# Nanobody mutations at the surface of a Massilia sensor histidine kinase

A tryptophan on a β-strand marked the binding site on the target, a sensor histidine kinase from Massilia sp. Root133 (possibly a single domain of it). The site extended across neighbouring strands to a helical patch bearing both positive and negative charge. All structures and binding effects described here were computed, and none were measured.

Target: MLALRIEAELLAGRTQGTHNHLNTRARYTLQQIDTTIRSVRQIINDLRPTVLDLGLSAAVEWQVNQFQRRTGIQCDIQDDHGEIALPDHCATAFFRILQESLTNIVRHANATRVKVELRLNGDWLSLTVTDNGCGLPPGGRSKYGSFGLVGIEERIVILGGTCTVFSEPGGGTTVTVSAPVIGGPEPVLSQEQEQGAGSAVI

Starting nanobody: EVQLVESGGGLVQAGGSLRLSCAASGSTFSRSAVGWYRQAPGKQRVVVASIDPAGVTKYSNSVKGRFTISRDNAKNTVYLQMNSLKPEDTAVYYCWLKDAGGEEYWGQGTQVTVSS

The two are predicted to dock like this:
Amino acid sequence: MLALRIEAELLAGRTQGTHNHLNTRARYTLQQIDTTIRSVRQIINDLRPTVLDLGLSAAVEWQVNQFQRRTGIQCDIQDDHGEIALPDHCATAFFRILQESLTNIVRHANATRVKVELRLNGDWLSLTVTDNGCGLPPGGRSKYGSFGLVGIEERIVILGGTCTVFSEPGGGTTVTVSAPVIGGPEPVLSQEQEQGAGSAVI
Amino acid sequence: EVQLVESGGGLVQAGGSLRLSCAASGSTFSRSAVGWYRQAPGKQRVVVASIDPAGVTKYSNSVKGRFTISRDNAKNTVYLQMNSLKPEDTAVYYCWLKDAGGEEYWGQGTQVTVSS
């Protein structure tokens, strides 16, 4: 796919200004290639990681061990949710949120220690990722994009859950995501629309 | 639209206690994260405590062990029990709510003043 994109880009460059019809078709082809690449990346990101066959607890431990090996950042796990049956889409979402949270720490926190907590309280599963880094400046929601939190929030909102960020400058950052995973709201079968508080929809 | 109404602020001597309350309307409170921020004179507004729908609580380092956040979903109300108050706790305290759609809402604030 990348090699094909390169060839289409070269064709678009060579035909610009000299062969307008051919240039238009070359640019359309390039757009179709980019759409396909995005679609493939989306499918790969939505695929269930095979490590989840061992359960979410084992997958979290594996991910934390990989993180420590790659970065040298000490990461402690506290897991008291027990072994419960989770829907595959819930387990996948929590695992992807953990991966993105750890990536954000490497990119932004300048941290030396991380704590990962997985806890079941009633019908709600919580994942809390705490670092001892530089923290977020005061600024509320507008800082989410700058600190890689938008994707985390998007994933948890789909589950009918919430993402909270607790941070003080110089005091590290705690990201908590929580969602109903036992007896919680079911997905809405109708068209995607505003997902309000107090309902099973997002 | 969610509306948040704070109460319980006031003047108290150092070492004393206050309990702040925040009643929420127009939202499903039980699925919302709620909490408290404060703004001291001349300072930026900073987080004090939060409690999410799963009951996960967090506290700023300056208030750990002295303040307790709790919620009553039947009354759509979040509380902040403030014990062992210090003059540096003097601020306007704001209620905060984040609903299931990710929208954030703020109260108008209640003044807490701690005298020596």
């Amino acid at each position: 796919m990348l090699a094909l994109r390169i060839e289409a880009e070269l064709l678009a460059g060579r035909t610009q200004g000299t062969h307008n019809h051919l240039n238009t078709r070359a640019r359309y082809t390039l757009q179709q290639i980019d759409t396909t690449i995005r679609s493939v990346r989306q499918i790969i990101n939505d695929l269930r990681p095979t490590v989840l066959d061992l359960g979410l607890s084992a997958a979290v431990e594996w991910q934390v061990n990989q993180f420590q090996r790659r970065t040298g950042i000490q990461c402690d796990i506290q897991d008291d949710h027990g072994e419960i049956a989770l829907p595959d889409h819930c387990a996948t979402a929590f695992f992807r949120i953990l991966q993105e949270s750890l990536t954000n720490i490497v990119r932004h926190a300048n941290a030396t220690r991380v704590k990962v907590e997985l806890r079941l309280n009633g019908d709600w599963l919580s994942l809390t990722v705490t670092d001892n880094g530089c923290g977020l400046p005061p600024g509320g929601r507008s800082k989410y994009g700058s600190f890689g939190l938008v994707g985390i929030e998007e994933r948890i909102v789909i589950l009918g859950g919430t993402c909270t960020v607790f941070s003080e400058p110089g005091g590290g950052t705690t990201v908590t995501v929580s969602a109903p995973v036992i007896g919680g709201p079911e997905p809405v079968l109708s068209q995607e629309q505003e997902q309000g508080a107090g309902s099973a929809v997002i | 639209e969610v509306q948040l109404v704070e109460s319980g602020g006031g003047l108290v001597q150092a070492g004393g206690s206050l309990r702040l309350s925040c009643a929420a309307s127009g939202s499903t409170f039980s699925r919302s994260a709620v909490g408290w921020y404060r703004q001291a004179p001349g300072k930026q507004r900073v987080v004090v405590a939060s409690i999410d729908p799963a009951g996960v609580t967090k506290y700023s380092n300056s208030v750990k062990g002295r303040f307790t956040i709790s919620r009553d979903n039947a009354k759509n109300t979040v509380y902040l029990q403030m014990n062992s108050l210090k003059p540096e706790d003097t601020a306007v305290y704001y209620c905060w709510l984040k609903d299931a759609g990710g929208e954030e809402y703020w109260g108008q604030g209640t003044q807490v003043t701690v005298s020596s």

Numbering is sequential along each chain and follows no antibody scheme. All mutations were in the nanobody. Each mutant was made from, and compared with, the best design so far, termed the reference.

## P53Y

P53Y in CDR2 ranked far worse. The proline had rested against target Trp124 and Thr162, whereas the mutant yielded no reliable binding pose. A compact, rigid ring probably suited this spot better than a large aromatic one.

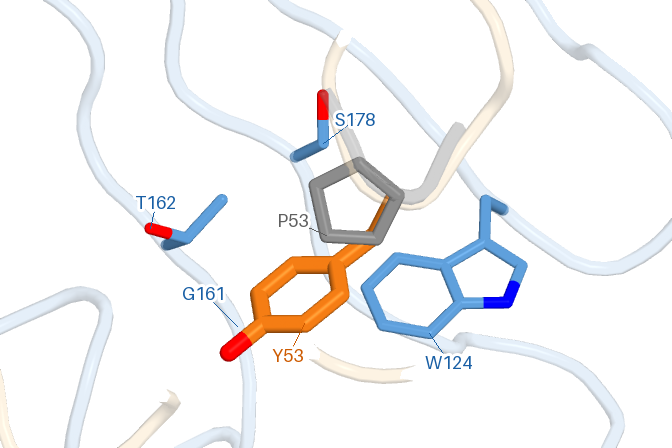
P53Y near target Trp124, Thr162 and Ser178, with the old side chain in gray, the new one in orange and target residues in blue. These views use one predicted model apiece and draw its polar contacts as dashes; the text counts only contacts that most of the models share.

## K58R

Predicted binding was essentially unchanged by K58R in CDR2. Arginine lay against target Phe166 and Thr174 just as lysine had, so exchanging one long cation for another apparently mattered little. Lysine was retained.

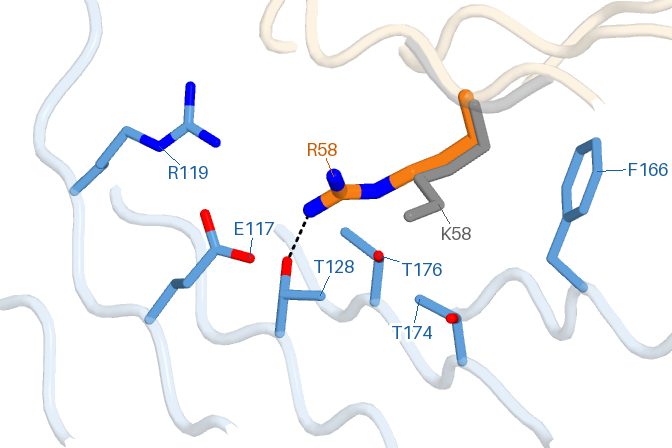
K58R with target Phe166, Thr174 and nearby residues.

## G102A

G102A in CDR3 improved the modelled interface. Glycine had only grazed target Glu153, while alanine settled against it, suggesting that the added methyl group filled a small gap. This mutant became the reference.

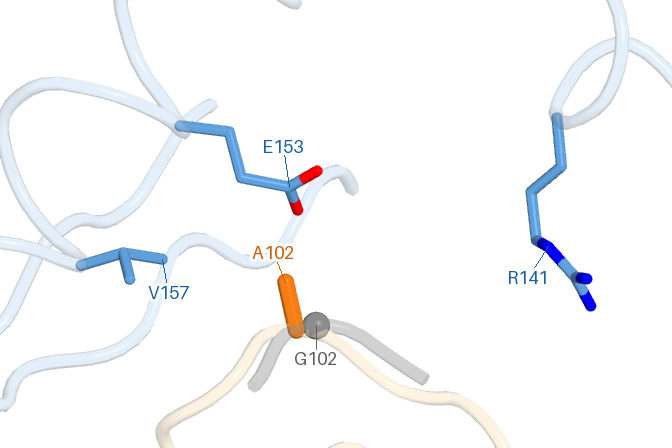
G102A with target Arg141, Glu153 and Val157.

## A33V, S50N, Y59F and A102S

Together, A33V, S50N, Y59F and A102S reduced predicted binding and were not kept. In CDR1, Val33 made fuller contact with target Thr162 and Thr164 than alanine had. In CDR2, positions 50 and 59 remained marginal to target Phe166, with Phe59 also brushing target Glu168. In CDR3, Ser102 replaced alanine's packing against target Glu153 with a hydrogen bond. These apparent gains did not explain the decline, and no single mutation could be blamed.

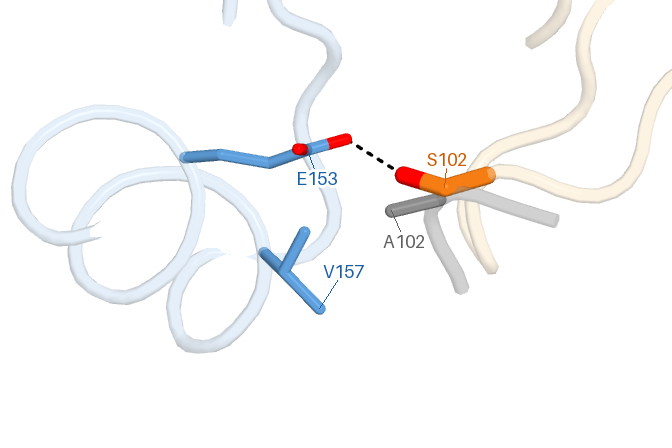
A102S with target Glu153 and Val157.

## D99W

D99W in CDR3 was predicted to be highly damaging. Both side chains made only slight contact with target Thr162, but in the mutant, nanobody Pro53 lost its contact with that threonine and nanobody Val56 parted from target Thr176. The bulky indole may have shifted CDR2 on the strands.

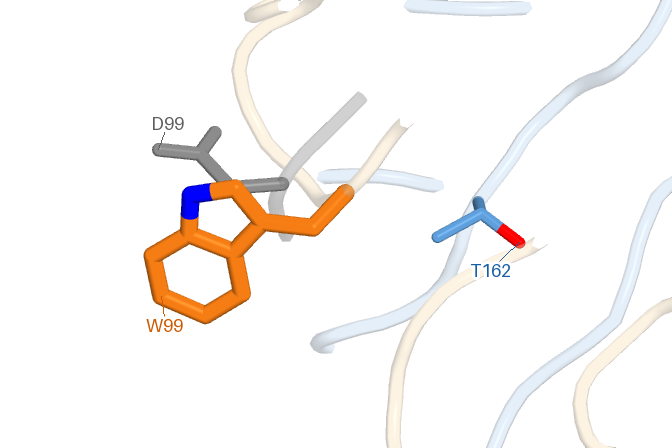
D99W beside target Thr162.

## A54D

With A54D in CDR2, predicted binding fell sharply. Alanine had lain against target Trp124 and hydrogen-bonded through its backbone to target Asn121; the mutant could not be placed with confidence. A larger, charged group was probably hard to accommodate beside the indole.

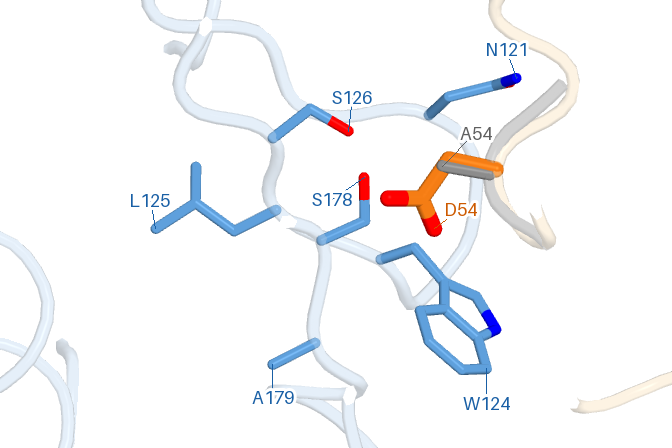
A54D, laid onto the reference pose, with target Asn121, Trp124 and surrounding residues.

## K98I

K98I in CDR3 ranked much worse. Lysine had formed a salt bridge with target Glu153 and a hydrogen bond to the backbone of target Cys163. Isoleucine can supply neither, which plausibly explained why no dependable pose emerged.

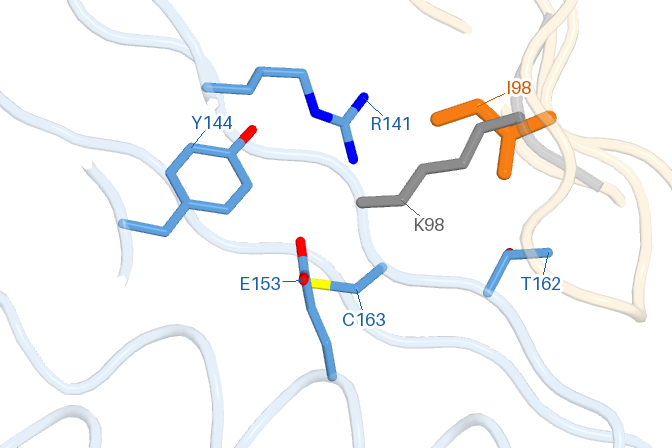
K98I with target Arg141, Tyr144, Glu153 and Cys163.

## K58Q

K58Q in CDR2 was predicted to be advantageous and was carried into the reference alongside G102A. Glutamine preserved the contacts with target Phe166 and Thr174, so these alone did not explain the gain. A neutral side chain may have been easier to bury against this uncharged patch than lysine or arginine.

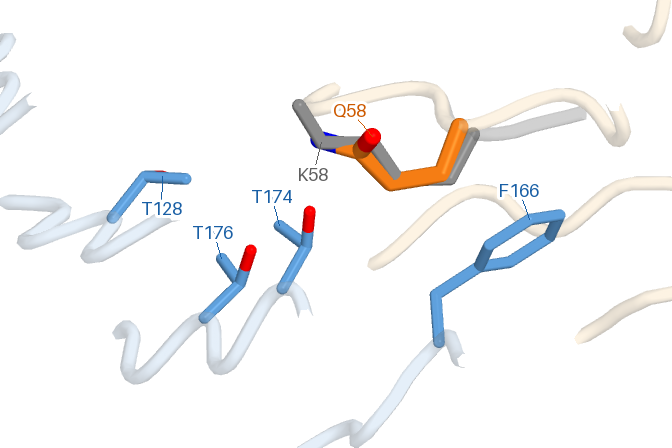
K58Q with target Thr128, Phe166, Thr174 and Thr176.

## W96F

The modelled interface deteriorated greatly with W96F, at the base of CDR3. Tryptophan had lightly touched target Thr164, and phenylalanine made no persistent target contact. So small a loss hardly accounted for the effect; the indole may also have supported the loop.

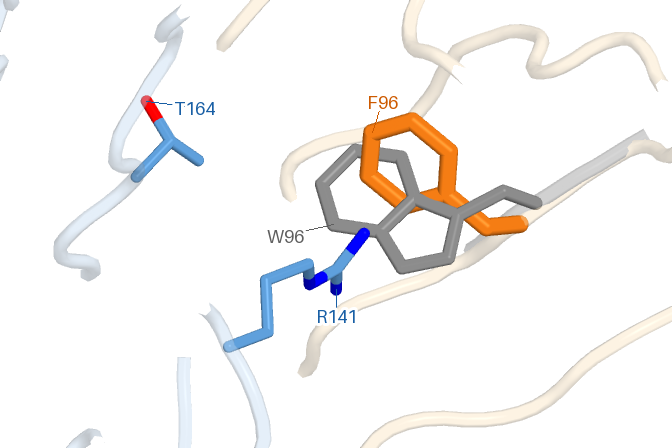
W96F with target Arg141 and Thr164.

## D52S

D52S in CDR2 strongly reduced predicted binding. Serine, like aspartate, hydrogen-bonded to target Ser178, leaving the result unexplained by contacts. The carboxylate may have been a stronger acceptor or helped to shape the CDR2 turn.

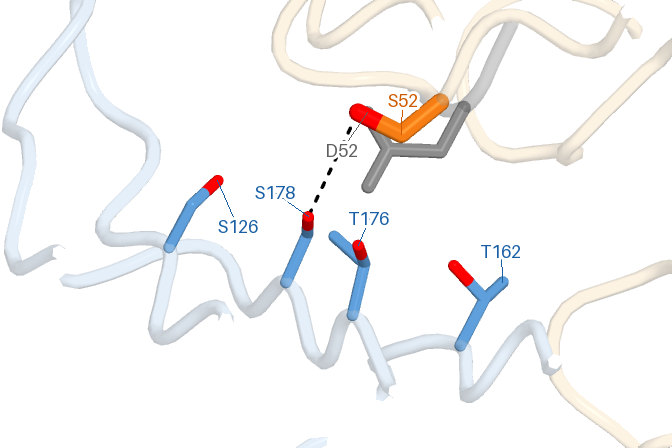
D52S with target Ser126, Thr162, Thr176 and Ser178.

## K98E

K98E, a charge reversal in CDR3, ranked far below the reference. There, lysine paired with target Glu153 and hydrogen-bonded to target Tyr144 and the Cys163 backbone, despite lying near the positive target Arg141. Glutamate gained a salt bridge to Arg141 but gave up the lysine's bonds and brought its negative charge close to Glu153. Nanobody Ala102 also lost contact with Glu153. Together with K98I, this suggested that the position needed a cationic hydrogen-bond donor.

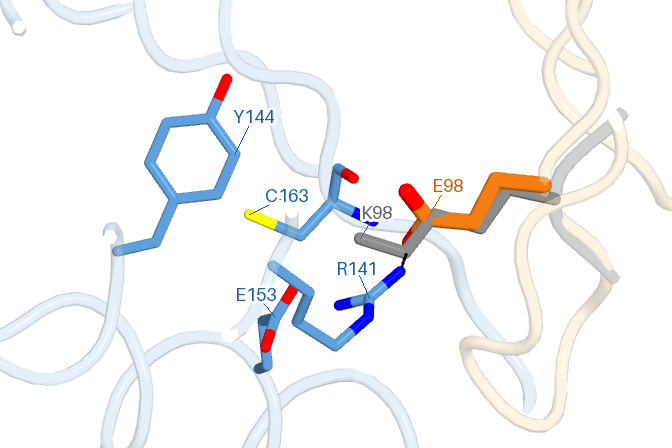
K98E with target Arg141, Tyr144, Glu153 and Cys163.

## P53H

P53H in CDR2 was predicted to be severely damaging. Histidine kept proline's contact with target Trp124 but not that with Thr162, and nanobody Ala54 came away from Trp124. As with tyrosine, a larger ring and the loss of proline's backbone constraint probably disturbed the fit.

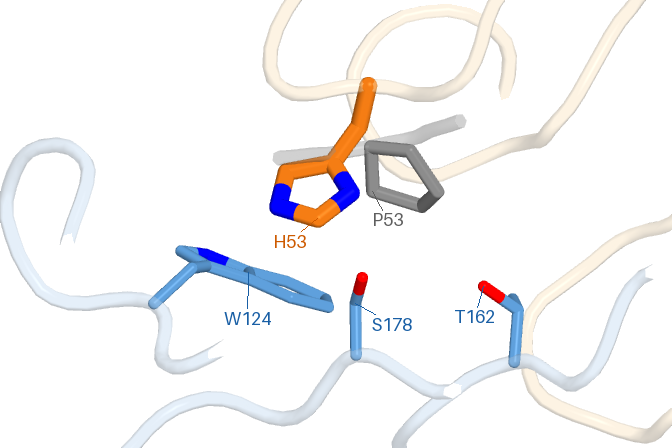
P53H with target Trp124, Thr162 and Ser178.

## T28D, G55R, D99N and G101R

Predicted binding was improved by the combination of T28D, G55R, D99N and G101R, which became the reference. Position 28 in CDR1 had no lasting target contact before or after. Arg55 in CDR2 and Asn99 in CDR3 skimmed target Asn121 and Thr162, respectively, as their predecessors had. Arg101 in CDR3 gained a slight contact with target Val157, where glycine had none. These small differences neither explained the gain nor singled out one mutation.

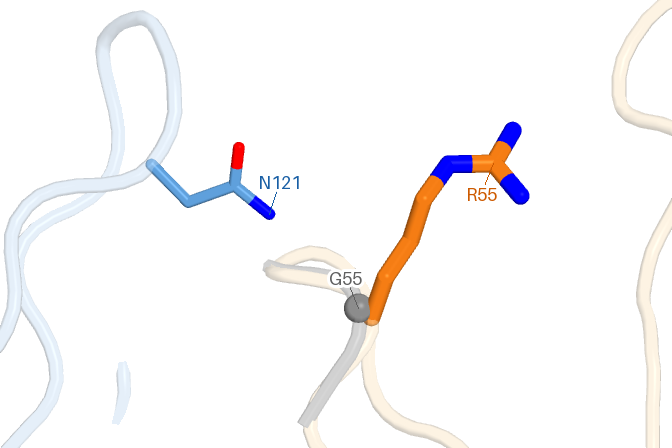
G55R beside target Asn121.

## R101K

R101K in CDR3 was predicted to be tolerated, ranking about level with the reference. Both residues only brushed target Val157, consistent with a peripheral position that accepted either long cation. Arginine was kept.

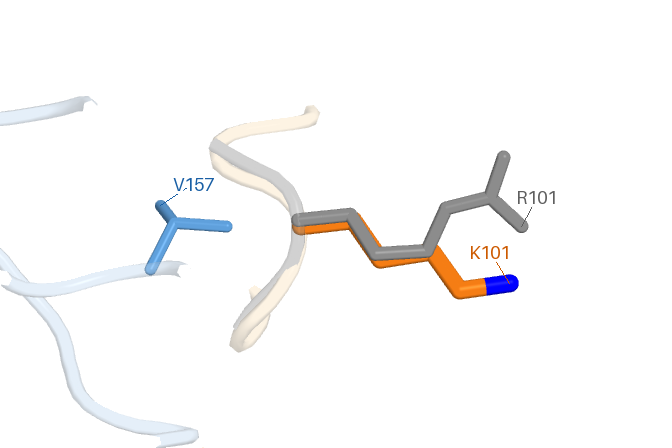
R101K beside target Val157.

## R55G, Q58D, W96Q and A100L

Combining R55G, Q58D, W96Q and A100L caused a large deterioration in the modelled interface. In CDR2, Gly55 lost arginine's light contact with target Asn121, and the shorter Asp58 retained target Phe166 but no longer reached Thr174. In CDR3, Gln96 lost tryptophan's touch on target Thr164, while Leu100 still grazed target Val157, Gly160 and Gly161 but not Thr162. Removing Trp96 was a plausible contributor, given W96F, but the effects could not be separated.

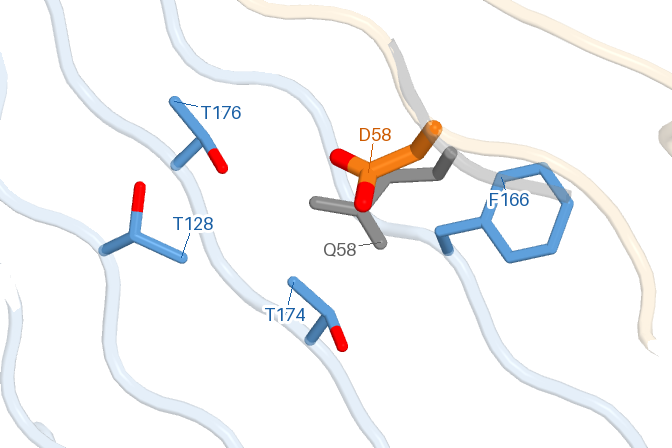
Q58D with target Thr128, Phe166, Thr174 and Thr176.

## The resulting design

The best design carried T28D, G55R, K58Q, D99N, G101R and G102A. It ranked far better than the starting nanobody, and its interface was predicted with confidence.

Final nanobody: EVQLVESGGGLVQAGGSLRLSCAASGSDFSRSAVGWYRQAPGKQRVVVASIDPARVTQYSNSVKGRFTISRDNAKNTVYLQMNSLKPEDTAVYYCWLKNARAEEYWGQGTQVTVSS

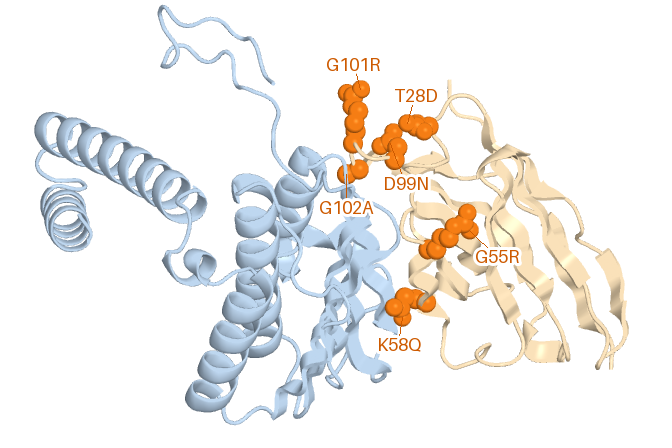
The whole final complex, with the target in pale blue, the nanobody in pale orange and side chains that differ from the start as orange spheres.

## What the predictions favor

On the target's strands, the predictions favored compact nanobody residues against Trp124, namely Pro53 and Ala54, with Asp52 hydrogen-bonded to target Ser178. At nanobody position 58, neutral glutamine was preferred to lysine or arginine against target Phe166 and Thr174. Further modelled contacts, not tested by mutation, joined nanobody Arg31 to target Trp124, Val56 to Thr176, framework Val47 and Ser60 to Phe166, and Asn61 to Glu168.

At the helical patch, the predictions favored nanobody Lys98, bonded to target Glu153, Tyr144 and the Cys163 backbone, and alanine over glycine at position 102. Nanobody Glu104 paired with target Arg141 in the final model, and Trp96 was worth preserving despite its slight contact.

The predictions argued against aromatic rings at nanobody position 53, aspartate at 54, serine at 52, tryptophan at 99, phenylalanine at 96, and removal or reversal of the charge at 98.